Mutations in a nanobody designed against a HEPN domain protein

The target is a HEPN domain-containing protein from Candidatus Hakubella thermalkaliphila, and the sequence used may represent a single domain. The site is a mostly helical surface with a few loop residues. All structures and binding effects described here are model predictions, which experiments might not bear out.

Target sequence: MKYEKEIKIIREKARENLASAELLLNEGFYDSAVSRAYYAMFYMAEAILLTKELTFSKHSAVIAAFGHHFAKANVLPKELHQHLREAFEKRQKGDYEFLIKIDQAEATDILEKAKKFFEKTEEYLLGEGYDVSDR

Starting nanobody: QVQLQESGGGLVQAGGSLRLSCTYSGQISRILFSGWFRQAPGKERETVATIEYQDGTIQYADAVKGRFTISRDNAKDTVYLEMNSLKPEDTAVYYCASLTKTFDGRITLNWGQGTQVTVSS

Co-folded model of the target and the binder:
């Protein structure tokens, strides 16, 4: 499969971020957990866009392209695009506005959405014939 | 087996400065995240400063913004906390923690032993 090696590497980066988000959440580091959860979703969006030979230099372009090619086209559930945008916005607000604190409930919600995002996008990759296992 | 070792704590007068160091060792493939945390007697452990290695994002607790600086030296596998304009309220045991990927692919969160910082008025 074209880009299979690159897609496998990116999927592994996403898995690392998802595992990190869970550990950080459990220790009460909610801003960091949300940031890791966002990256888990972002990397999976990059990975599935590579199945269409698409790459982008800006986060906003990746997010928009994911929405266009997979959510709007009903290839994946529309909520995944909403979840990715929500995580991106919460991550940016945490970085930019020091008065906004992410609480446990918000971090837990974003983490669960990231797990679903990872699961659904990995299913897509497998269904398209990409070997993304840790072999 | 990842180990973290803090150093640089001690006794200092209010308005003074300290630099804490946290050195990593063991079976480390990559460091993903590092942070400094503190716990005063009778209080819960709280975040002081964090740095995410992937994008360089740094965050500080409101109480330390403008006074404390987190930084890293990847060549020495070390993260620092520079503490300036210290106040008696900064008195606590300071801990470093890191998320690391080990050579077998596991992601672990590891803590140091802690180093005492005491700020006298």

Numbering runs sequentially along each chain and follows no antibody scheme. Mutations are always in the nanobody.

In the starting model, the target's A19, L23, L24 and F29 form a nonpolar patch, covered by the nanobody's F33 (CDR1), L99 and I107 (CDR3), and F37 and W111 (framework). Nanobody R30 and K101 form salt bridges with target E16, and K101 also pairs with E12. In CDR2, E52 pairs with target R36, while Q54 and D55 hydrogen-bond to target N17, Y43 and Y39. Each round mutates the working design, the best so far, and is compared with it.

(1) G105T/I107T, both in CDR3, is predicted to bind worse. G105 loses its backbone hydrogen bond to target R15. Whereas I107 rests against target E16, A19 and L23, the smaller, more polar threonine only grazes S20 and L23. Nanobody L99 also loses target L23, and K101 its salt bridge to E12. Poorer coverage of the nonpolar patch is a plausible cause, and the starting design stays.

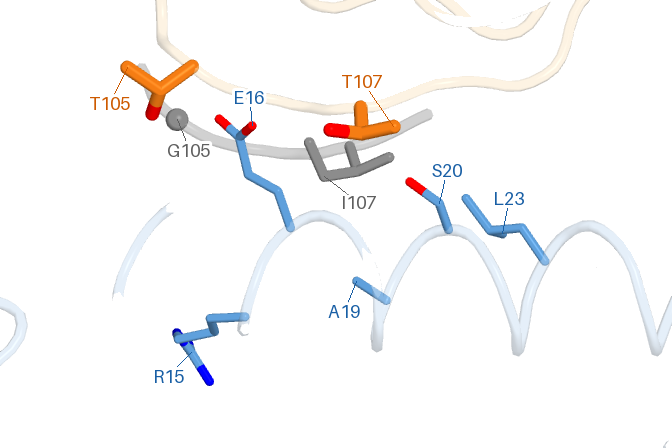
I107T and G105T near target R15, E16, A19, S20 and L23, with old side chains in gray, new ones in orange and target residues in blue. Only one of the repeated predictions is pictured each time, with dashes for its possible hydrogen bonds; only those that persist from model to model count as bonds in the text.

(2) With F33V/G105Y, predicted binding is much weaker. The variant cannot be placed on the target with confidence, so its contacts are unknown. Valine probably cannot fill the space that the F33 ring occupies against target L24 and S32, although the tyrosine replacing a flexible CDR3 glycine may contribute. Neither mutation is kept.

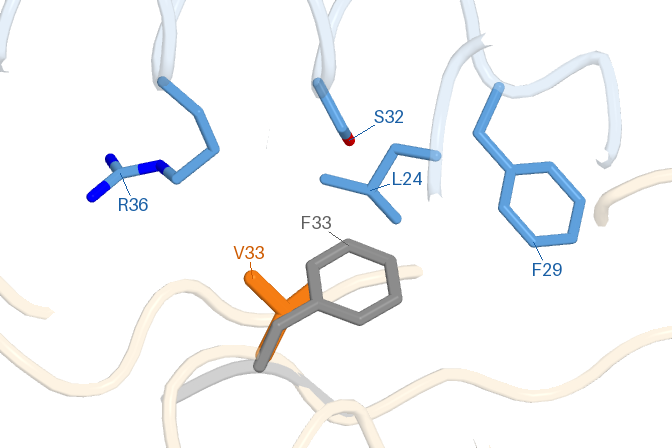
F33V, with the variant laid onto the earlier pose, beside target L24, F29, S32 and R36.

(3) F33W/T100L raises predicted affinity. Tryptophan retains the contacts with target L24 and S32, extends to F29 and adds a hydrogen bond to S32. A larger ring carrying an NH donor suits a spot where nonpolar side chains meet a serine hydroxyl. CDR3 position 100 has no stable target contact as either residue, so W33 offers the more visible explanation, though it is not tested alone. Both mutations enter the working design.

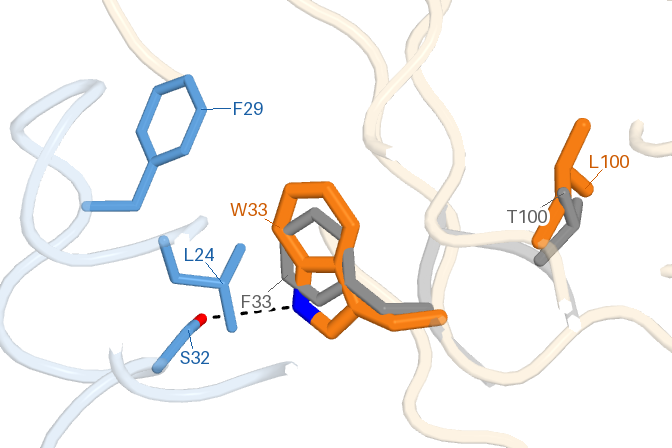
F33W and T100L, shown with target L24, F29 and S32.

(4) L32I/G105D is expected to hurt. In CDR1, L32 lightly touches target E16 and S20, and isoleucine retains only the brush with S20. Aspartate at 105 might seem a good partner for target R15, but it only skims that residue, and the backbone hydrogen bond disappears. Nanobody W33 also loses target F29. The pair is dropped.

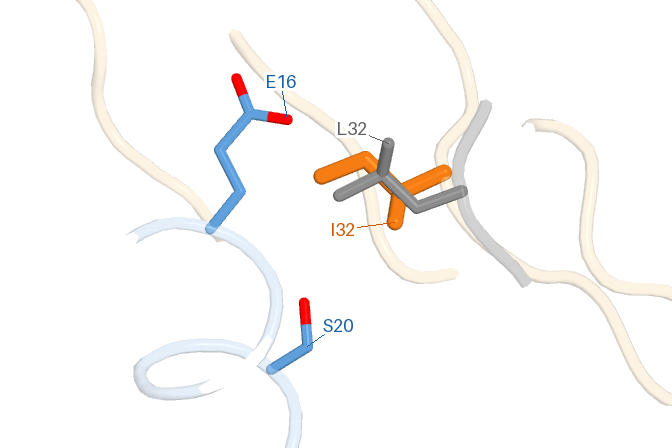
L32I next to target E16 and S20.

(5) T50L/Q54H, both in CDR2, leaves predicted binding about the same. T50 only grazes target S32, whereas leucine reaches L24 and F29. Histidine trades the Q54 hydrogen bond to target N17 for one to S20 and lies against E16, N17 and R36. The pose shifts, giving nanobody R45 a salt bridge to target E27, but W33 and F37 lose F29, and W33 its bond to S32. Gains and losses appear to cancel, and the working design stands.

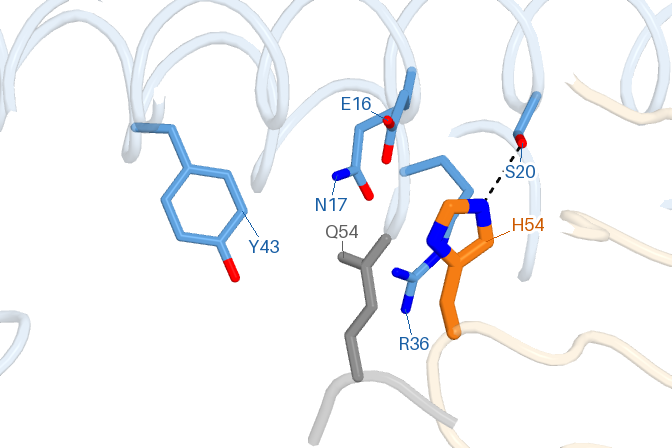
Q54H among target E16, N17, S20, R36 and Y43.

(6) The modelled interface deteriorates with L32P/Q54V. Valine cannot make the Q54 hydrogen bond to target N17 and has only faint contact with R36 and Y43. Proline at 32 loses the light touch on target E16. A short nonpolar residue seems poorly matched to the polar surroundings of position 54, but either mutation could be responsible. Both are discarded.

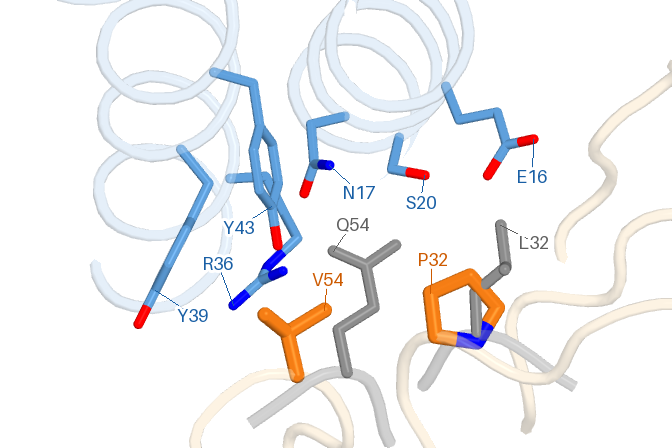
Q54V and L32P with target E16, N17, S20, R36, Y39 and Y43.

(7) T50V/G105L makes little difference to predicted affinity. Valine gives up the marginal contact of T50 with target S32, and L105 keeps the backbone hydrogen bond to R15. Position 105 can therefore apparently accept a sizeable side chain. The working design is unchanged.

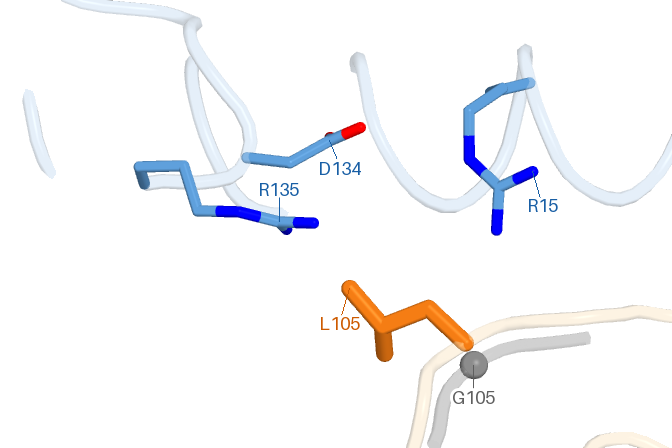
G105L with target R15, D134 and R135.

(8) Predicted affinity falls sharply with L99H/T108S in CDR3. No reliable pose emerges. In the working design, L99 sits against target S20, L23 and L24, while T108 only brushes L23. Placing a polar ring on the nonpolar patch is the likelier problem, and the variant is set aside.

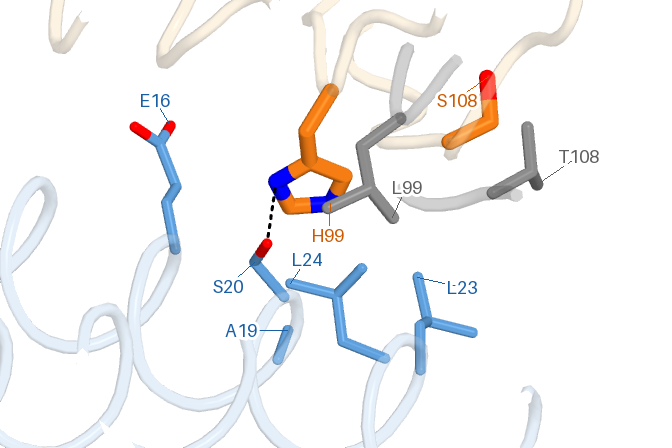
L99H and T108S near target E16, A19, S20, L23 and L24.

(9) For L32F/I107Y, predicted binding is weaker. F32 settles against target E16, and nanobody D55 gains a salt bridge to R91. However, Y107 keeps target E16 and A19 while losing L23, nanobody K101 no longer packs against E16, and G105 loses its bond to R15. The bulky tyrosine may displace CDR3 from the helix. The pair is not carried forward.

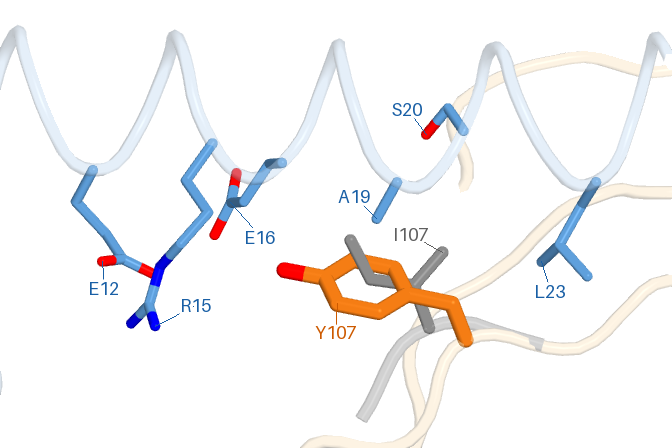
I107Y beside target E12, R15, E16, A19, S20 and L23.

(10) E52L/L99F is predicted to bind far worse. Leucine still lies against target R36 but cannot form the salt bridge. F99 contacts target A19, S20 and L23 and gives up L24. The pose shifts, breaking the hydrogen bonds from W33 to target S32 and from D55 to Y39, and separating F37 from F29. The lost charge and the oversized ring could both matter, and neither mutation is retained.

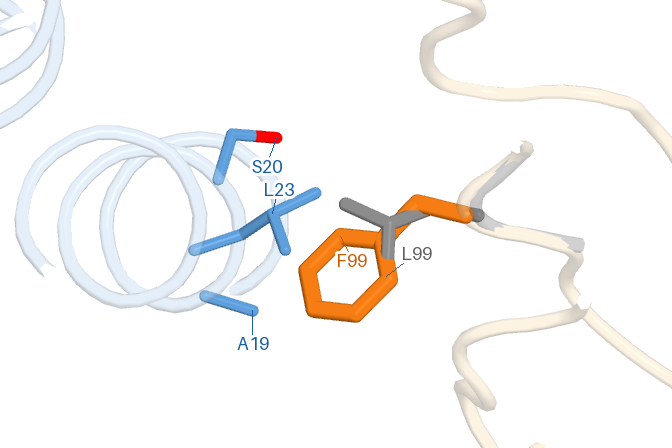
L99F, with the old binder laid onto the new pose, near target A19, S20 and L23.

(11) E52D/T102L is predicted to bind better. The shorter aspartate keeps the salt bridge to target R36 without packing against it. Nanobody Q54 now packs against R36, and L32 gains a backbone hydrogen bond to R36 and firmer contact with E16, although K101 loses its packing there. A shorter acid may leave room for its neighbors to approach the arginine. CDR3 position 102 has no lasting contact before or after, but an indirect effect remains possible. This variant becomes the working design.

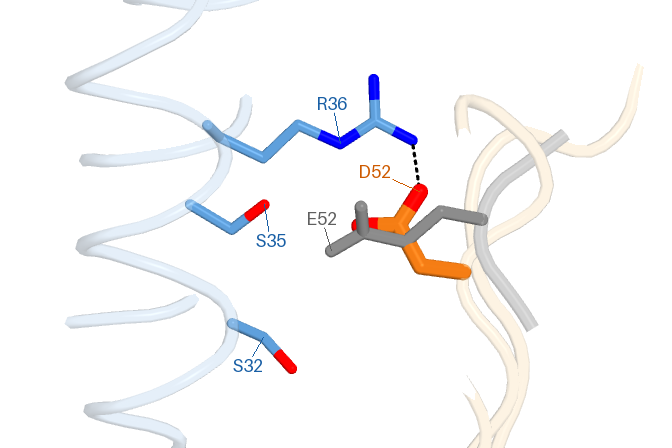
E52D with target S32, S35 and R36.

(12) D52L/D55Y is expected to hurt severely. Both salt bridges from these CDR2 acids vanish, that of D52 to target R36 and that of D55 to R91. Y55 stays against target Y39 and hydrogen-bonds to Y43, but L32 loses its backbone bond to R36 and W33 leaves S32. Leucine at 52 has now accompanied two large predicted losses, which suggests that R36 needs an acidic partner. The working design is retained.

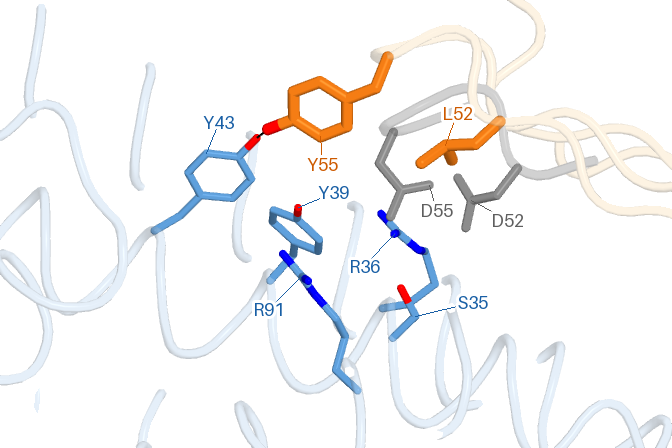
D55Y and D52L among target S35, R36, Y39, Y43 and R91.

(13) Q54S/I107M lowers predicted affinity. Serine hydrogen-bonds to target R36 but loses the glutamine's bond to N17 and its packing against R36 and Y39. Methionine contacts target E16, A19 and S20 but misses L23, and K101 loses E12. Like threonine and tyrosine at 107, it gives up close contact with L23, which may explain their shared outcome. Both mutations are dropped.

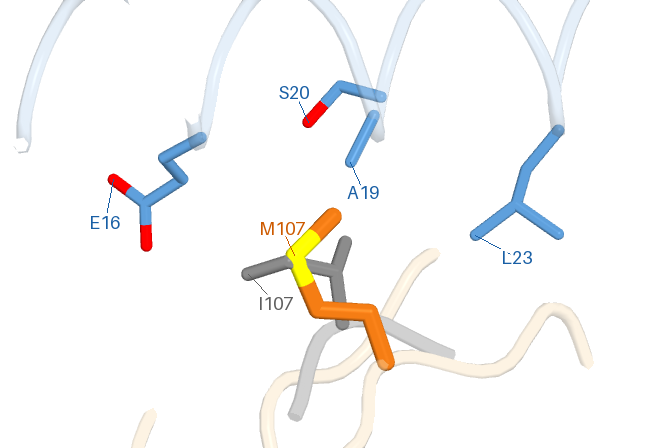
I107M beside target E16, A19, S20 and L23.

(14) Predicted binding is essentially unchanged by R30Y/G105F. In CDR1, tyrosine replaces the salt bridge to target E16 with a hydrogen bond and packing. F105 has no persistent contact, where glycine by now only grazes target R15. K101 again loses target E12, so that salt bridge seems dispensable. Neither mutation is adopted.

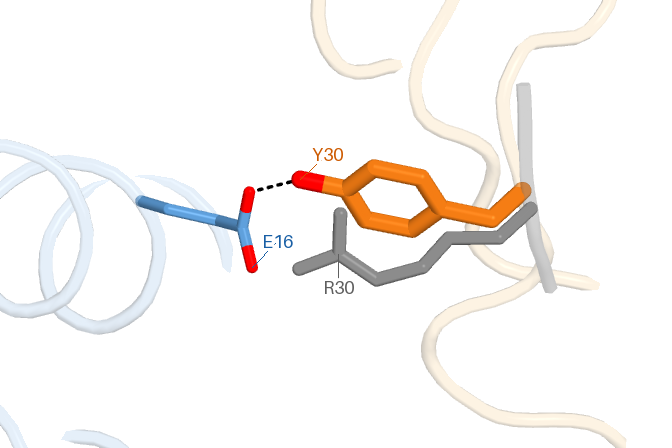
R30Y next to target E16.

(15) With R30E/W33F, the modelled interface is about as good as before. Glutamate at 30 loses the salt bridge to target E16, and K101 loses E12 while packing against E16. F33 covers target L24, F29 and S32 without the hydrogen bond. Aromatic coverage thus seems to matter more than that bond, which cautions against crediting it for round 3. R30 and W33 stay.

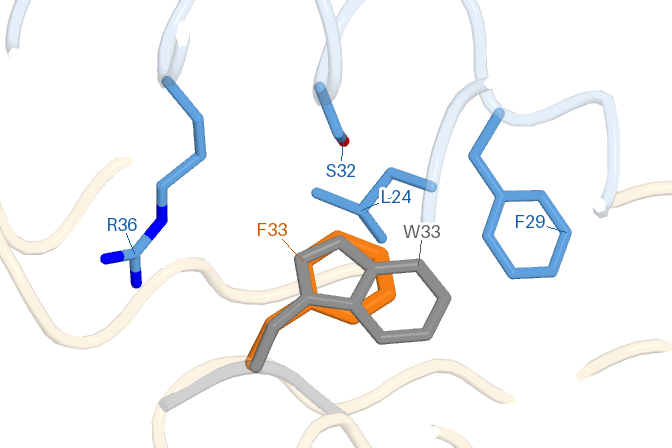
W33F with target L24, F29, S32 and R36.

(16) The modelled interface deteriorates under L32Q/L99N. Both amides hydrogen-bond to target S20, but position 32 loses E16 and R36, and position 99 loses L23 and L24. Nanobody I107 also leaves target L23. The new hydrogen bonds apparently do not compensate for uncovering the nonpolar patch, and the pair is discarded.

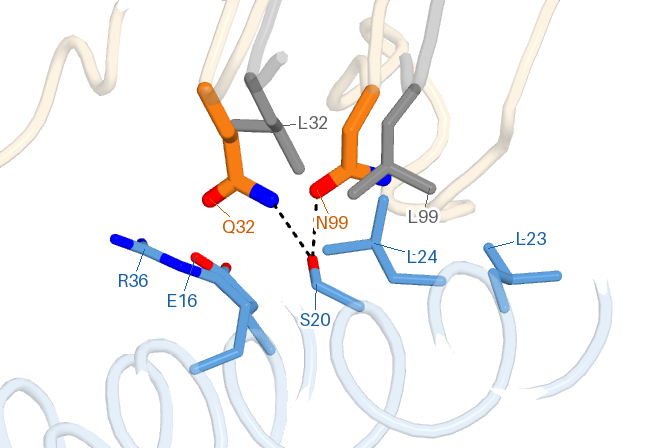
L99N and L32Q near target E16, S20, L23, L24 and R36.

(17) I31P/F103Y is expected to help. Neither position 31 in CDR1 nor 103 in CDR3 has a stable target contact before or after, so contacts do not explain the result. Proline might stiffen CDR1, but this is conjecture. Both mutations are kept.

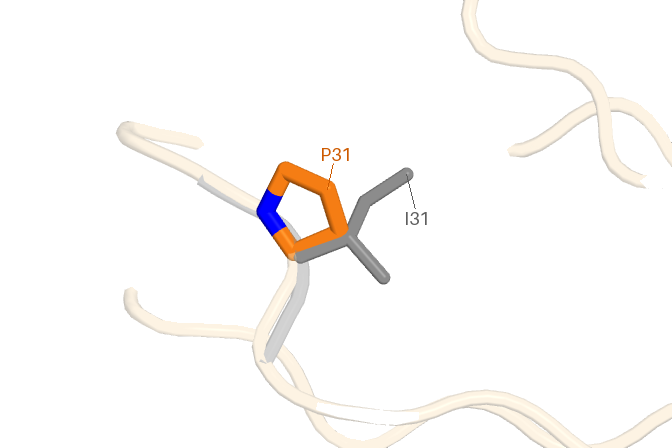
I31P, with no target residue close enough to be drawn.

The round 17 variant is the best overall and is predicted to bind far better than the starting nanobody, with a confidently modelled interface. It carries I31P/F33W/E52D/T100L/T102L/F103Y.

Final nanobody: QVQLQESGGGLVQAGGSLRLSCTYSGQISRPLWSGWFRQAPGKERETVATIDYQDGTIQYADAVKGRFTISRDNAKDTVYLEMNSLKPEDTAVYYCASLLKLYDGRITLNWGQGTQVTVSS

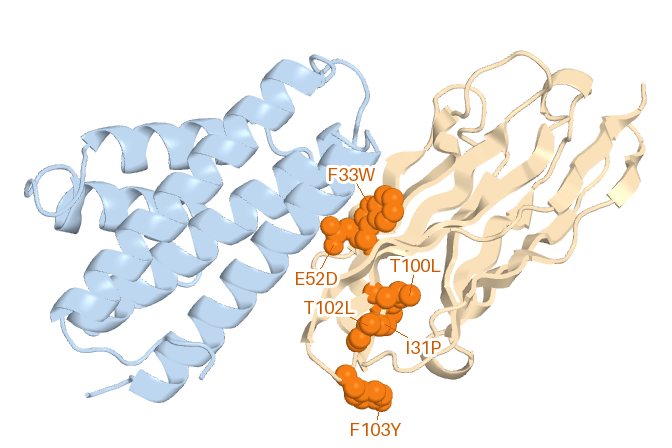
The final complex, with the target in pale blue, the nanobody in pale orange and side chains that differ from the start as orange spheres.

Because every round changes two residues, preferences at single positions are inferences. The predictions favor nonpolar coverage of target L23, L24 and F29, using leucine at nanobody position 99, isoleucine at 107 and an aromatic ring at 33, supported by the unmutated F37, L109 and W111. They also favor an acid at 52 facing target R36, with aspartate in the best design. Leucine at 32 is worth retaining, as are a long polar side chain at 54 near target N17 and aspartate at 55 near Y39 and R91. Positions 30, 50 and 105 appear more tolerant, while the kept residues at 31, 100, 102 and 103 have no steady target contact.

The predictions argue against removing the charge at 52, shrinking 33 to valine, shortening 54, and placing polar or aromatic side chains at 99 or 107. Contacts gained at the expense of the nonpolar patch or the R36 salt bridge are not expected to strengthen binding.